The co-chaperone DjlA N-terminal domain-containing protein from Parvularcula, represented here by what may be a single domain, poses a problem of mixed chemistry. The site offers flexible methionines and exposed aromatic rings alongside charged side chains and open stretches of backbone. A binder has to cover the greasy parts without leaving polar groups stranded away from both water and a partner.

Target sequence: MLHWLTDTHFKGDPSDRPGPVSPEVAAAALLIEAAHRDSNYTEIERDLATSAIMKMFRKDNAEAVALRREAEAAQASAPYMMRYMTAARDLDPDTKEKFITQLWCVIDSDREETVAESMLVSSVIDVLGISRERARSLRPALPRGEG

The starting binder, a helical miniprotein of 69 residues: MSFFEALLILFDIAEALGNPKLISLFEELFRSGRFNFESAADHLEEIEDDSPEEVEEKMLEFFEEVKKQ

Structure prediction before any mutation:
């Protein structure tokens, strides 16, 4: 493995890197990413992300909007999905499972699962240490008549 | 080493190098599902003993090649 990676003084100016984000902000950022549709992020997608945050963290609407806006600001300055995945590891186990459920809900809302969405979910499952079988069981059933 | 562990290591390297272009390319390729495990693992093995400057150059070439596919 690369020895110089363990030497923090190699990294250059720390100001060129994003600051740490809380696990809650990180999870919110990942939900926002999943809510994007063909690079679109409108009020519909914001409402999806807000609803997911409310359910996952048991927040009221105002609190969830505040967290969503903090996550949007973080993404605007540092669109680092892998860093958000790493930070989300610090969520407690119950919240990790709620996060997987909400991630599925957001992705399934438009019925057009893309390769990018599949990669996002698979990556989150692996990073959080949740088995593929458990993750599948956390996916809500789709409405009848569509499938 | 799993596929996603390989991707995390690639991202950690890009971030440690502090190169915004590498980070941006990584995110683009990840979102588009362009990475595959075999090529990512081979690339990590190739750069294992390289200096930061060599890694930066080689990783940029690797990401650009993945993008062309």
């Amino acid at each position: 493995m690369l020895h110089w990676l363990t030497d923090t003084h190699f990294k250059g100016d720390p100001s060129d890197r994003p600051g740490p984000v809380s696990p809650e902000v990180a999870a919110a950022a990942l939900l926002i990413e999943a809510a994007h549709r063909d690079s679109n992020y409108t009020e519909i997608e914001r409402d999806l992300a807000t609803s997911a945050i409310m359910k996952m963290f048991r927040k009221d609407n105002a609190e969830a909007v505040a967290l969503r806006r903090e996550a949007e600001a973080a993404q605007a300055s540092a669109p680092y999905m892998m860093r958000y995945m790493t930070a989300a590891r610090d969520l407690d186990p119950d919240t990790k499972e709620k996060f997987i459920t909400q991630l599925w809900c957001v992705i399934d809302s438009d019925r057009e699962e893309t390769v990018a969405e599949s990669m996002l979910v698979s990556s989150v499952i692996d990073v959080l240490g949740i088995s593929r079988e458990r993750a599948r069981s956390l996916r809500p059933a789709l409405p009848r008549g569509e499938g | 080493m799993s596929f996603f562990e390989a991707l995390l290591i690639l991202f950690d390297i890009a971030e440690a190098l502090g190169n915004p272009k590498l980070i941006s390319l990584f995110e683009e390729l990840f979102r588009s599902g362009r990475f595959n495990f075999e090529s990512a693992a081979d690339h990590l093995e190739e750069i294992e003993d390289d200096s930061p400057e060599e890694v930066e150059e080689k990783m940029l070439e690797f990401f650009e090649e993945v993008k062309k596919q």

Every structure and every verdict on binding here comes from a computed prediction of the interface, not from measurement. Each round makes one swap in the working design, the best binder so far, and compares the variant with it.

## Round 1: P52L

The P52L variant is predicted to leave the binder less able to bind the target. In the starting design, Pro52 in the binder's fourth helix rests against the target's Trp4. With leucine there, the complex cannot be modelled with confidence, so there are no new contacts to inspect. Proline rings often stack well on tryptophan, and a longer, branched side chain may fit less neatly. The working design keeps Pro52.

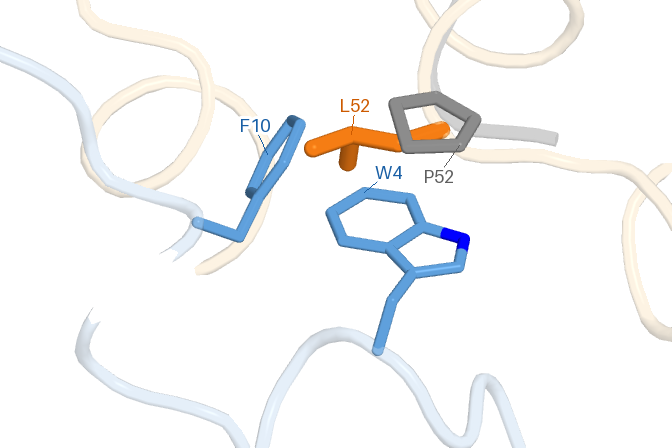
P52L laid onto the earlier pose near the target's Trp4 and Phe10, with the old side chain gray, the new one orange and target residues blue. The close-ups each come from a single predicted structure, whose polar contacts are dashed; the description keeps to bonds found in a majority of the models.

## Round 2: I23L

Should I23L be made, recognition of the target is expected to improve. Position 23, in the binder's second helix, lies against the target's Tyr80 with either side chain, while the binder's Leu8 loses its contact with the target's Met82. The contacts alone do not explain the gain. Leucine branches farther from the backbone than isoleucine and generally suits a helix better, which may help. Leu23 enters the working design.

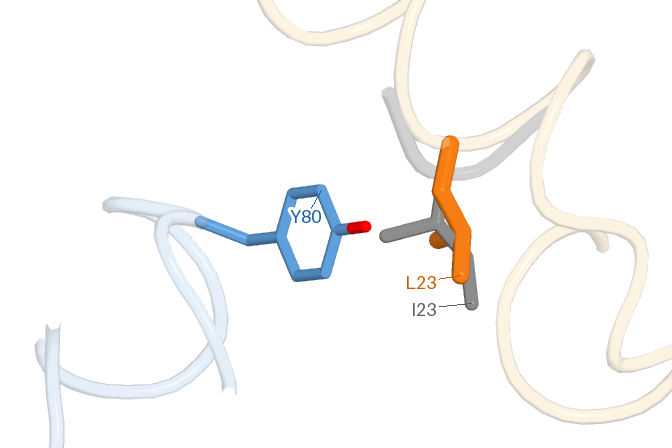
I23L beside the target's Tyr80.

## Round 3: E27D

Set against the working design, the E27D variant is predicted to bind better. Like the glutamate before it, Asp27 in the second helix touches the target's Tyr80 and hydrogen bonds to the backbone of Met81. Elsewhere, the binder's Arg31 gains a hydrogen bond to the backbone of the target's Pro79, and its Leu8 meets Met82 again. Aspartate offers the same charge on a shorter, less flexible arm, which may let the helix settle more snugly. The swap is carried forward.

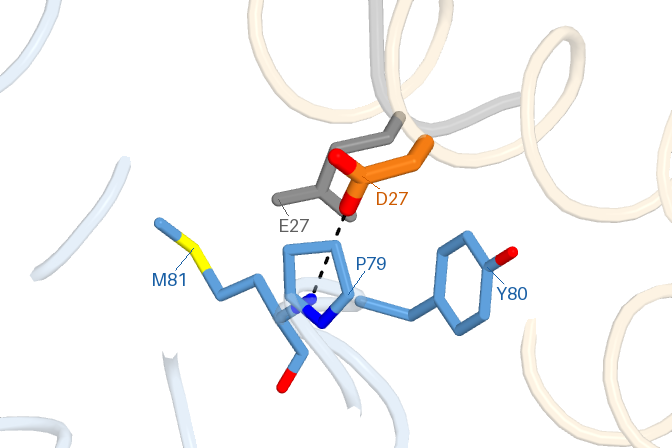
E27D with the target's Pro79, Tyr80 and Met81.

## Round 4: E48D

The E48D variant is expected to leave the binder about as able to bind as before. Glu48, in the binder's third helix, makes a backbone-to-backbone hydrogen bond with the target's Leu2, whereas Asp48 touches Met1 and bonds to its backbone. The binder's Phe4 also shifts from the target's Met82 and Val127 to Ser122 and Ser123. These look like even trades, and the working design retains Glu48.

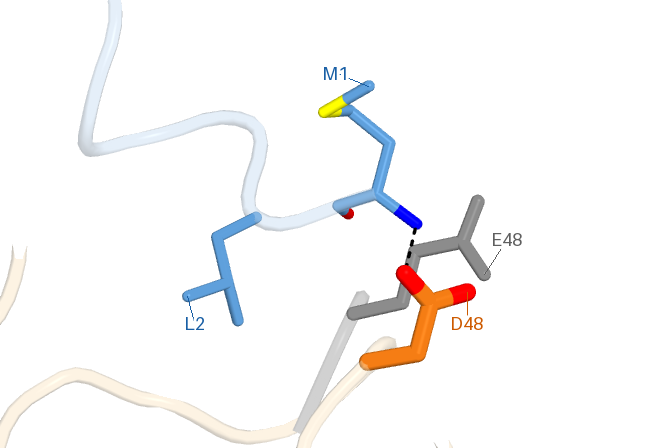
E48D near the target's Met1 and Leu2.

## Round 5: R31P

With R31P, recognition of the target is predicted to deteriorate sharply. Arg31, in the binder's second helix, forms a salt bridge with the target's Glu33, bonds to the backbone of Pro79 and lies against Met81. The proline variant yields no reliable model of the complex. Proline has neither the charge nor the reach for these contacts, and it also disrupts helices, so this round cannot separate lost interactions from a damaged fold. Arg31 stays.

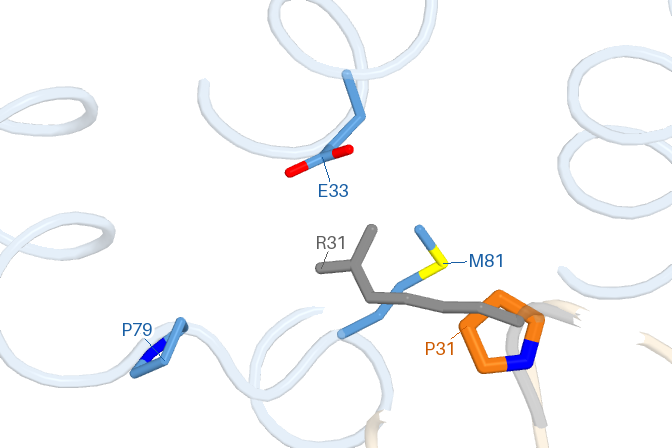
R31P laid onto the earlier pose, with the target's Glu33, Pro79 and Met81.

## Round 6: G33Q

In the computed comparison with the working design, the G33Q variant binds better. Gly33, in a loop of the binder, only grazes the target's Met119, while glutamine packs against it. Its methylene groups can probably cover part of the methionine while the amide remains in water, a useful combination at the edge of a greasy patch. The working design takes on Gln33.

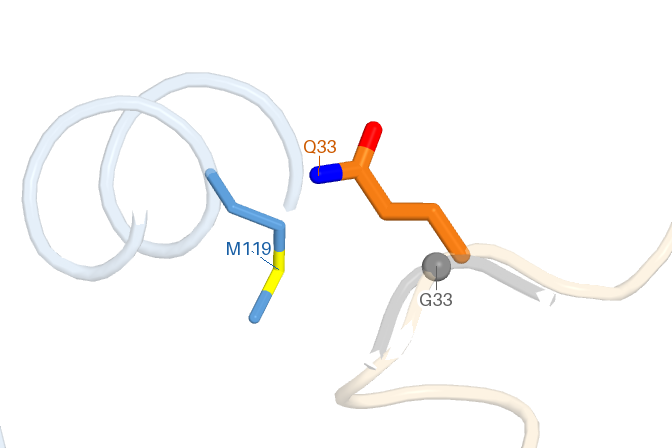
G33Q beside the target's Met119.

## Round 7: E15A

The E15A variant is predicted to leave the binder far less able to bind. Glu15, in the binder's first helix, forms a salt bridge with the target's Arg83 and has a backbone hydrogen bond to the target's Arg17. With alanine, no dependable binding arrangement emerges. Since alanine is comfortable in a helix and keeps the same backbone groups, the lost charge pairing is the likeliest cause. Glu15 is retained.

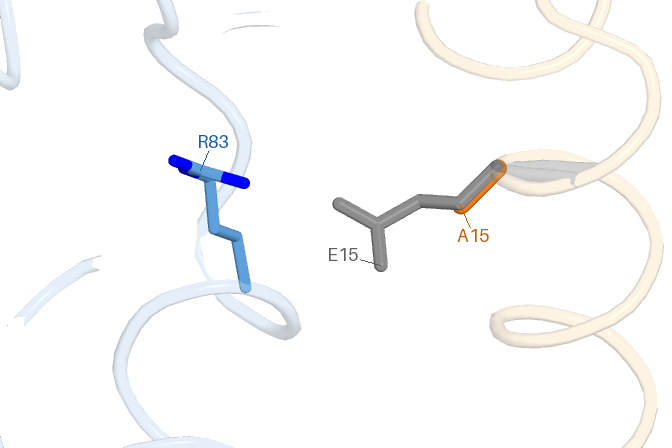
E15A laid onto the earlier pose near the target's Arg83.

## Round 8: I47E

Should I47E be made, recognition is expected to deteriorate. Ile47, in the binder's third helix, just brushes the target's Leu2, and glutamate makes no lasting contact with the target. The binder's Val55 gains a contact with Leu2, but neighboring Glu48 loses its backbone bond to that residue. A charge in place of a hydrophobic side chain may unsettle the binder's own packing here. Ile47 remains.

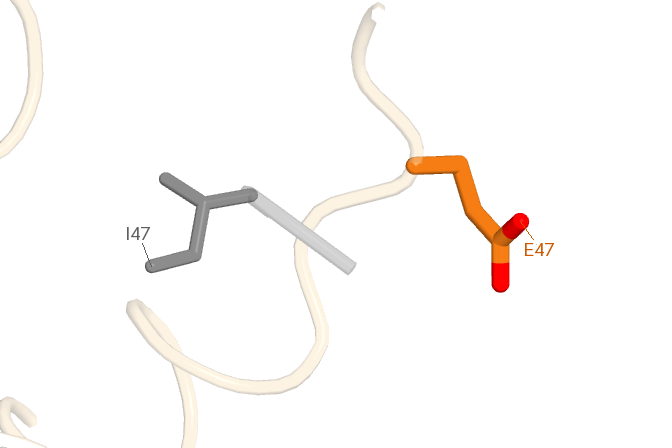
I47E with the old binder laid onto the new pose and no target residue close enough to be drawn.

## Round 9: D12W

Compared with the working design, the D12W variant is predicted to bind about equally well. Asp12, in the binder's first helix, hardly reaches the target's Leu5, whereas tryptophan lies against it. An added hydrophobic contact therefore need not bring a gain, perhaps because so large a ring stays partly exposed. The working design keeps Asp12.

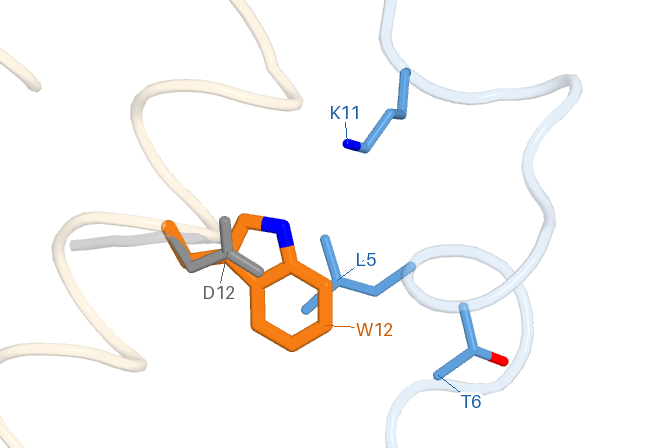
D12W with the target's Leu5, Thr6 and Lys11.

## Round 10: E48Q

The E48Q variant is expected to leave binding essentially unchanged. In the current model, the binder's Glu48 touches the target's Met1, bonds to its backbone and pairs backbone to backbone with Leu2. Glutamine keeps only the Leu2 bond, and the binder's Ile13 loses touch with the target's Leu5. Together with E48D, this suggests that neither the charge nor the exact length matters much at position 48. Glu48 stays.

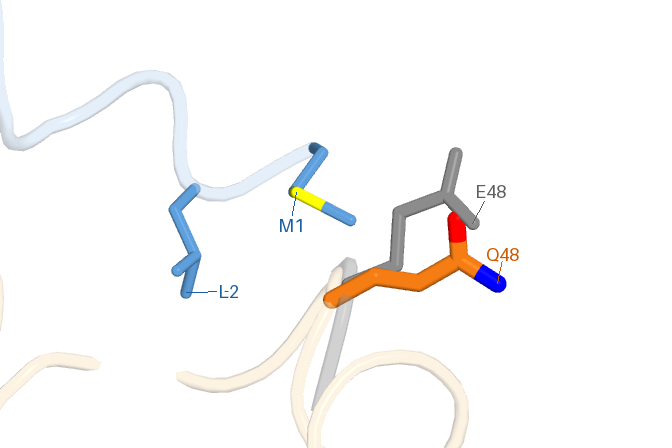
E48Q near the target's Met1 and Leu2.

## Round 11: F30G

If F30G is made, recognition is predicted to deteriorate severely. Phe30 projects from the binder's second helix onto the target's Met81, Met82, Met85 and Ser123. The glycine variant cannot be placed on the target with confidence. Methionines mold well around an aromatic ring, so removing it probably leaves a hole in the heart of the interface, and glycine may loosen the helix too. Phe30 is kept.

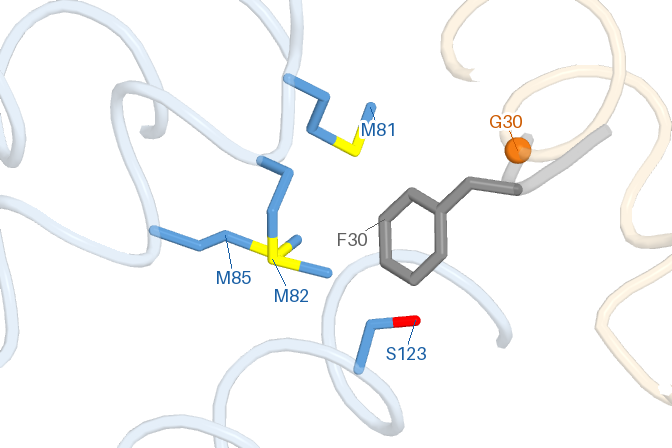
F30G laid onto the earlier pose, with the target's Met81, Met82, Met85 and Ser123.

## Round 12: L8V

Weighed against the working design, the L8V variant has better predicted binding. Leu8, in the binder's first helix, contacts the target's Met82, and valine keeps that contact while adding Thr86. The smaller side chain stays hydrophobic and may nestle more closely against the target's helix. Val8 joins the working design.

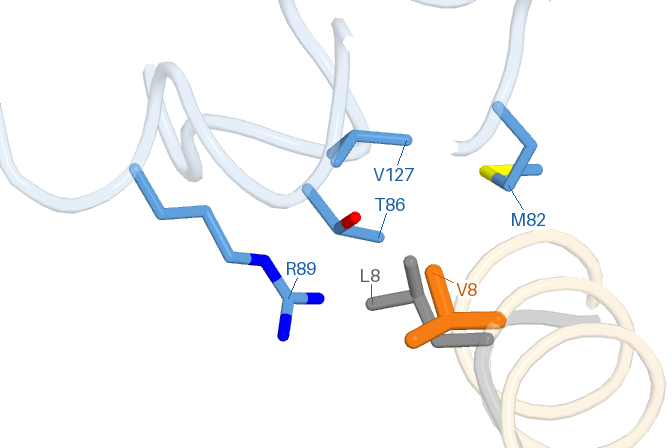
L8V with the target's Met82, Thr86, Arg89 and Val127.

## Round 13: L7I

The L7I variant is predicted to leave the binder less able to bind. Position 7, in the binder's first helix, only skims the target's Met82 as either leucine or isoleucine, so the contacts offer no explanation. Leucine may serve mainly within the binder, where a differently branched side chain could disturb the packing. Leu7 remains.

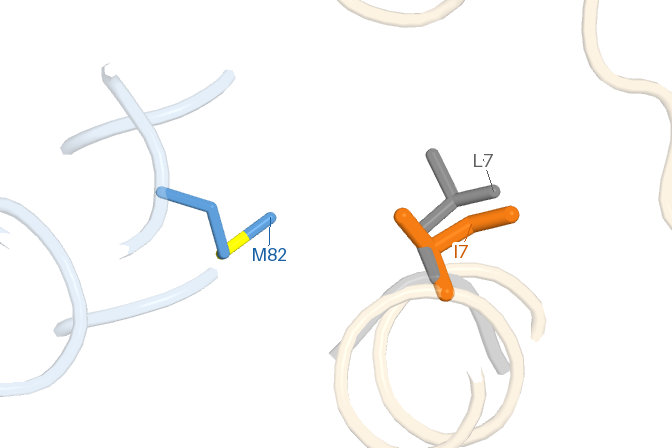
L7I near the target's Met82.

## Round 14: L7A

Should L7A be made, recognition is expected to deteriorate greatly. Alanine, like leucine, has only a marginal contact with the target's Met82, so again the interface does not account for the result. Both swaps at position 7 fit a supporting role inside the binder, with altered shape costing something and lost bulk costing much more. The working design holds on to Leu7.

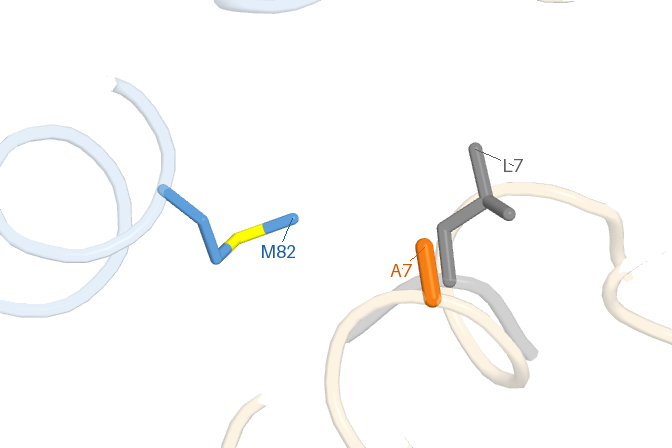
L7A near the target's Met82.

## Round 15: F26V

Relative to the working design, the F26V variant is predicted to bind far worse. Phe26 sits one helical turn from Phe30 in the binder and presses on the target's Met82. With valine, the modelled complex is too uncertain to read. Valine is hydrophobic but much shorter, so it probably fails to fill the space between the binder's core and the methionine. Phe26 stays.

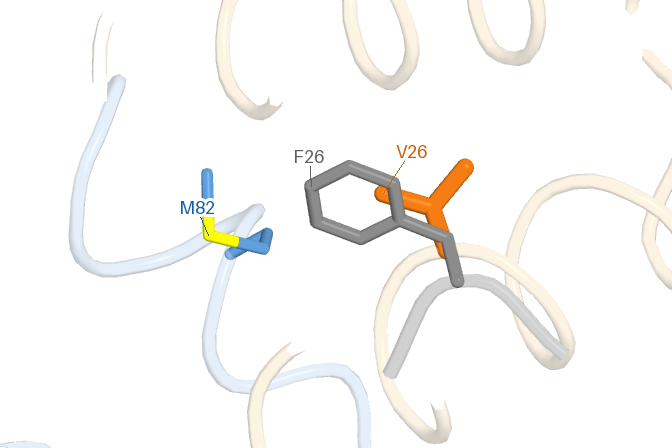
F26V laid onto the earlier pose beside the target's Met82.

## Round 16: R31I

The R31I variant is expected to leave the binder much less able to bind. Isoleucine preserves Arg31's contact with the target's Met81 but cannot form the salt bridge to Glu33. The binder's Phe30 also loses the target's Met81, and its Phe4 loses Ser123. Read alongside R31P, this suggests that position 31 needs arginine's charge and reach, and that hydrophobic contact alone is a poor substitute. Arg31 is retained.

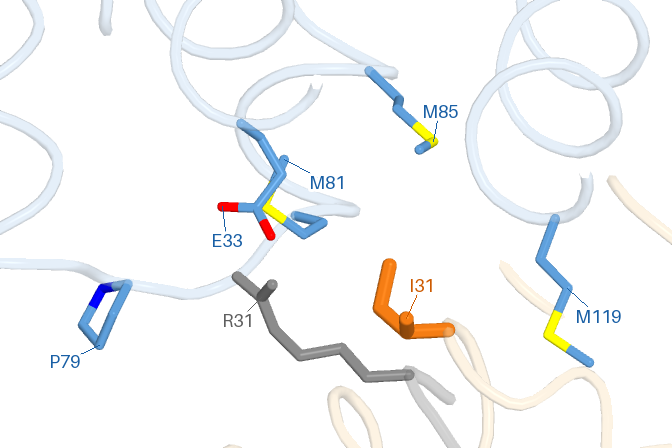
R31I with the target's Glu33, Pro79, Met81, Met85 and Met119.

## The final design

The best design carries I23L, E27D, G33Q and L8V. It is predicted to bind far better than the starting binder, and its interface is modelled with confidence.

Final sequence: MSFFEALVILFDIAEALGNPKLLSLFDELFRSQRFNFESAADHLEEIEDDSPEEVEEKMLEFFEEVKKQ

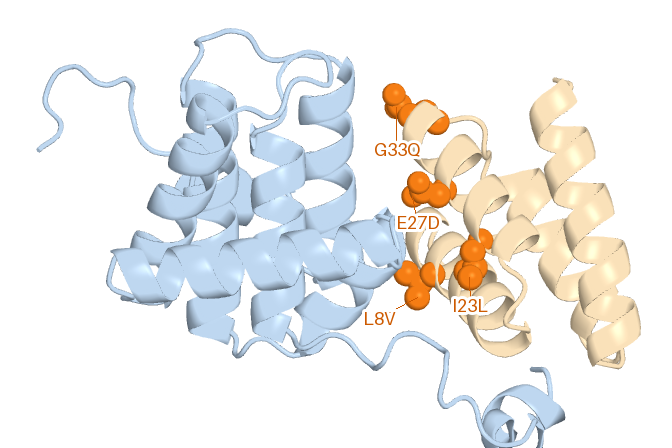
The whole final complex, with the target pale blue, the binder pale orange and the side chains that differ from the start shown as orange spheres.

## What this target wants

The predictions favor a binder that covers the target's Met81, Met82 and Met85 with large hydrophobic side chains, here Phe26 and Phe30. They also favor matched charges on either side, with the binder's Glu15 facing Arg83 and its Arg31 facing Glu33. Around this center, the preferred fits are a compact valine at binder position 8 against Met82 and Thr86, leucine at 23 against Tyr80, a short aspartate at 27 by the Met81 backbone, and glutamine at 33 over Met119. Proline at 52 is favored over leucine against the target's Trp4.

The swaps to avoid, by these predictions, are those that shrink either aromatic anchor or remove either salt bridge. Reshaping the binder's Leu7 or charging its Ile47 also fares poorly, although both scarcely touch the target. Binder positions 12 and 48 tolerate the swaps tried, with no predicted gain.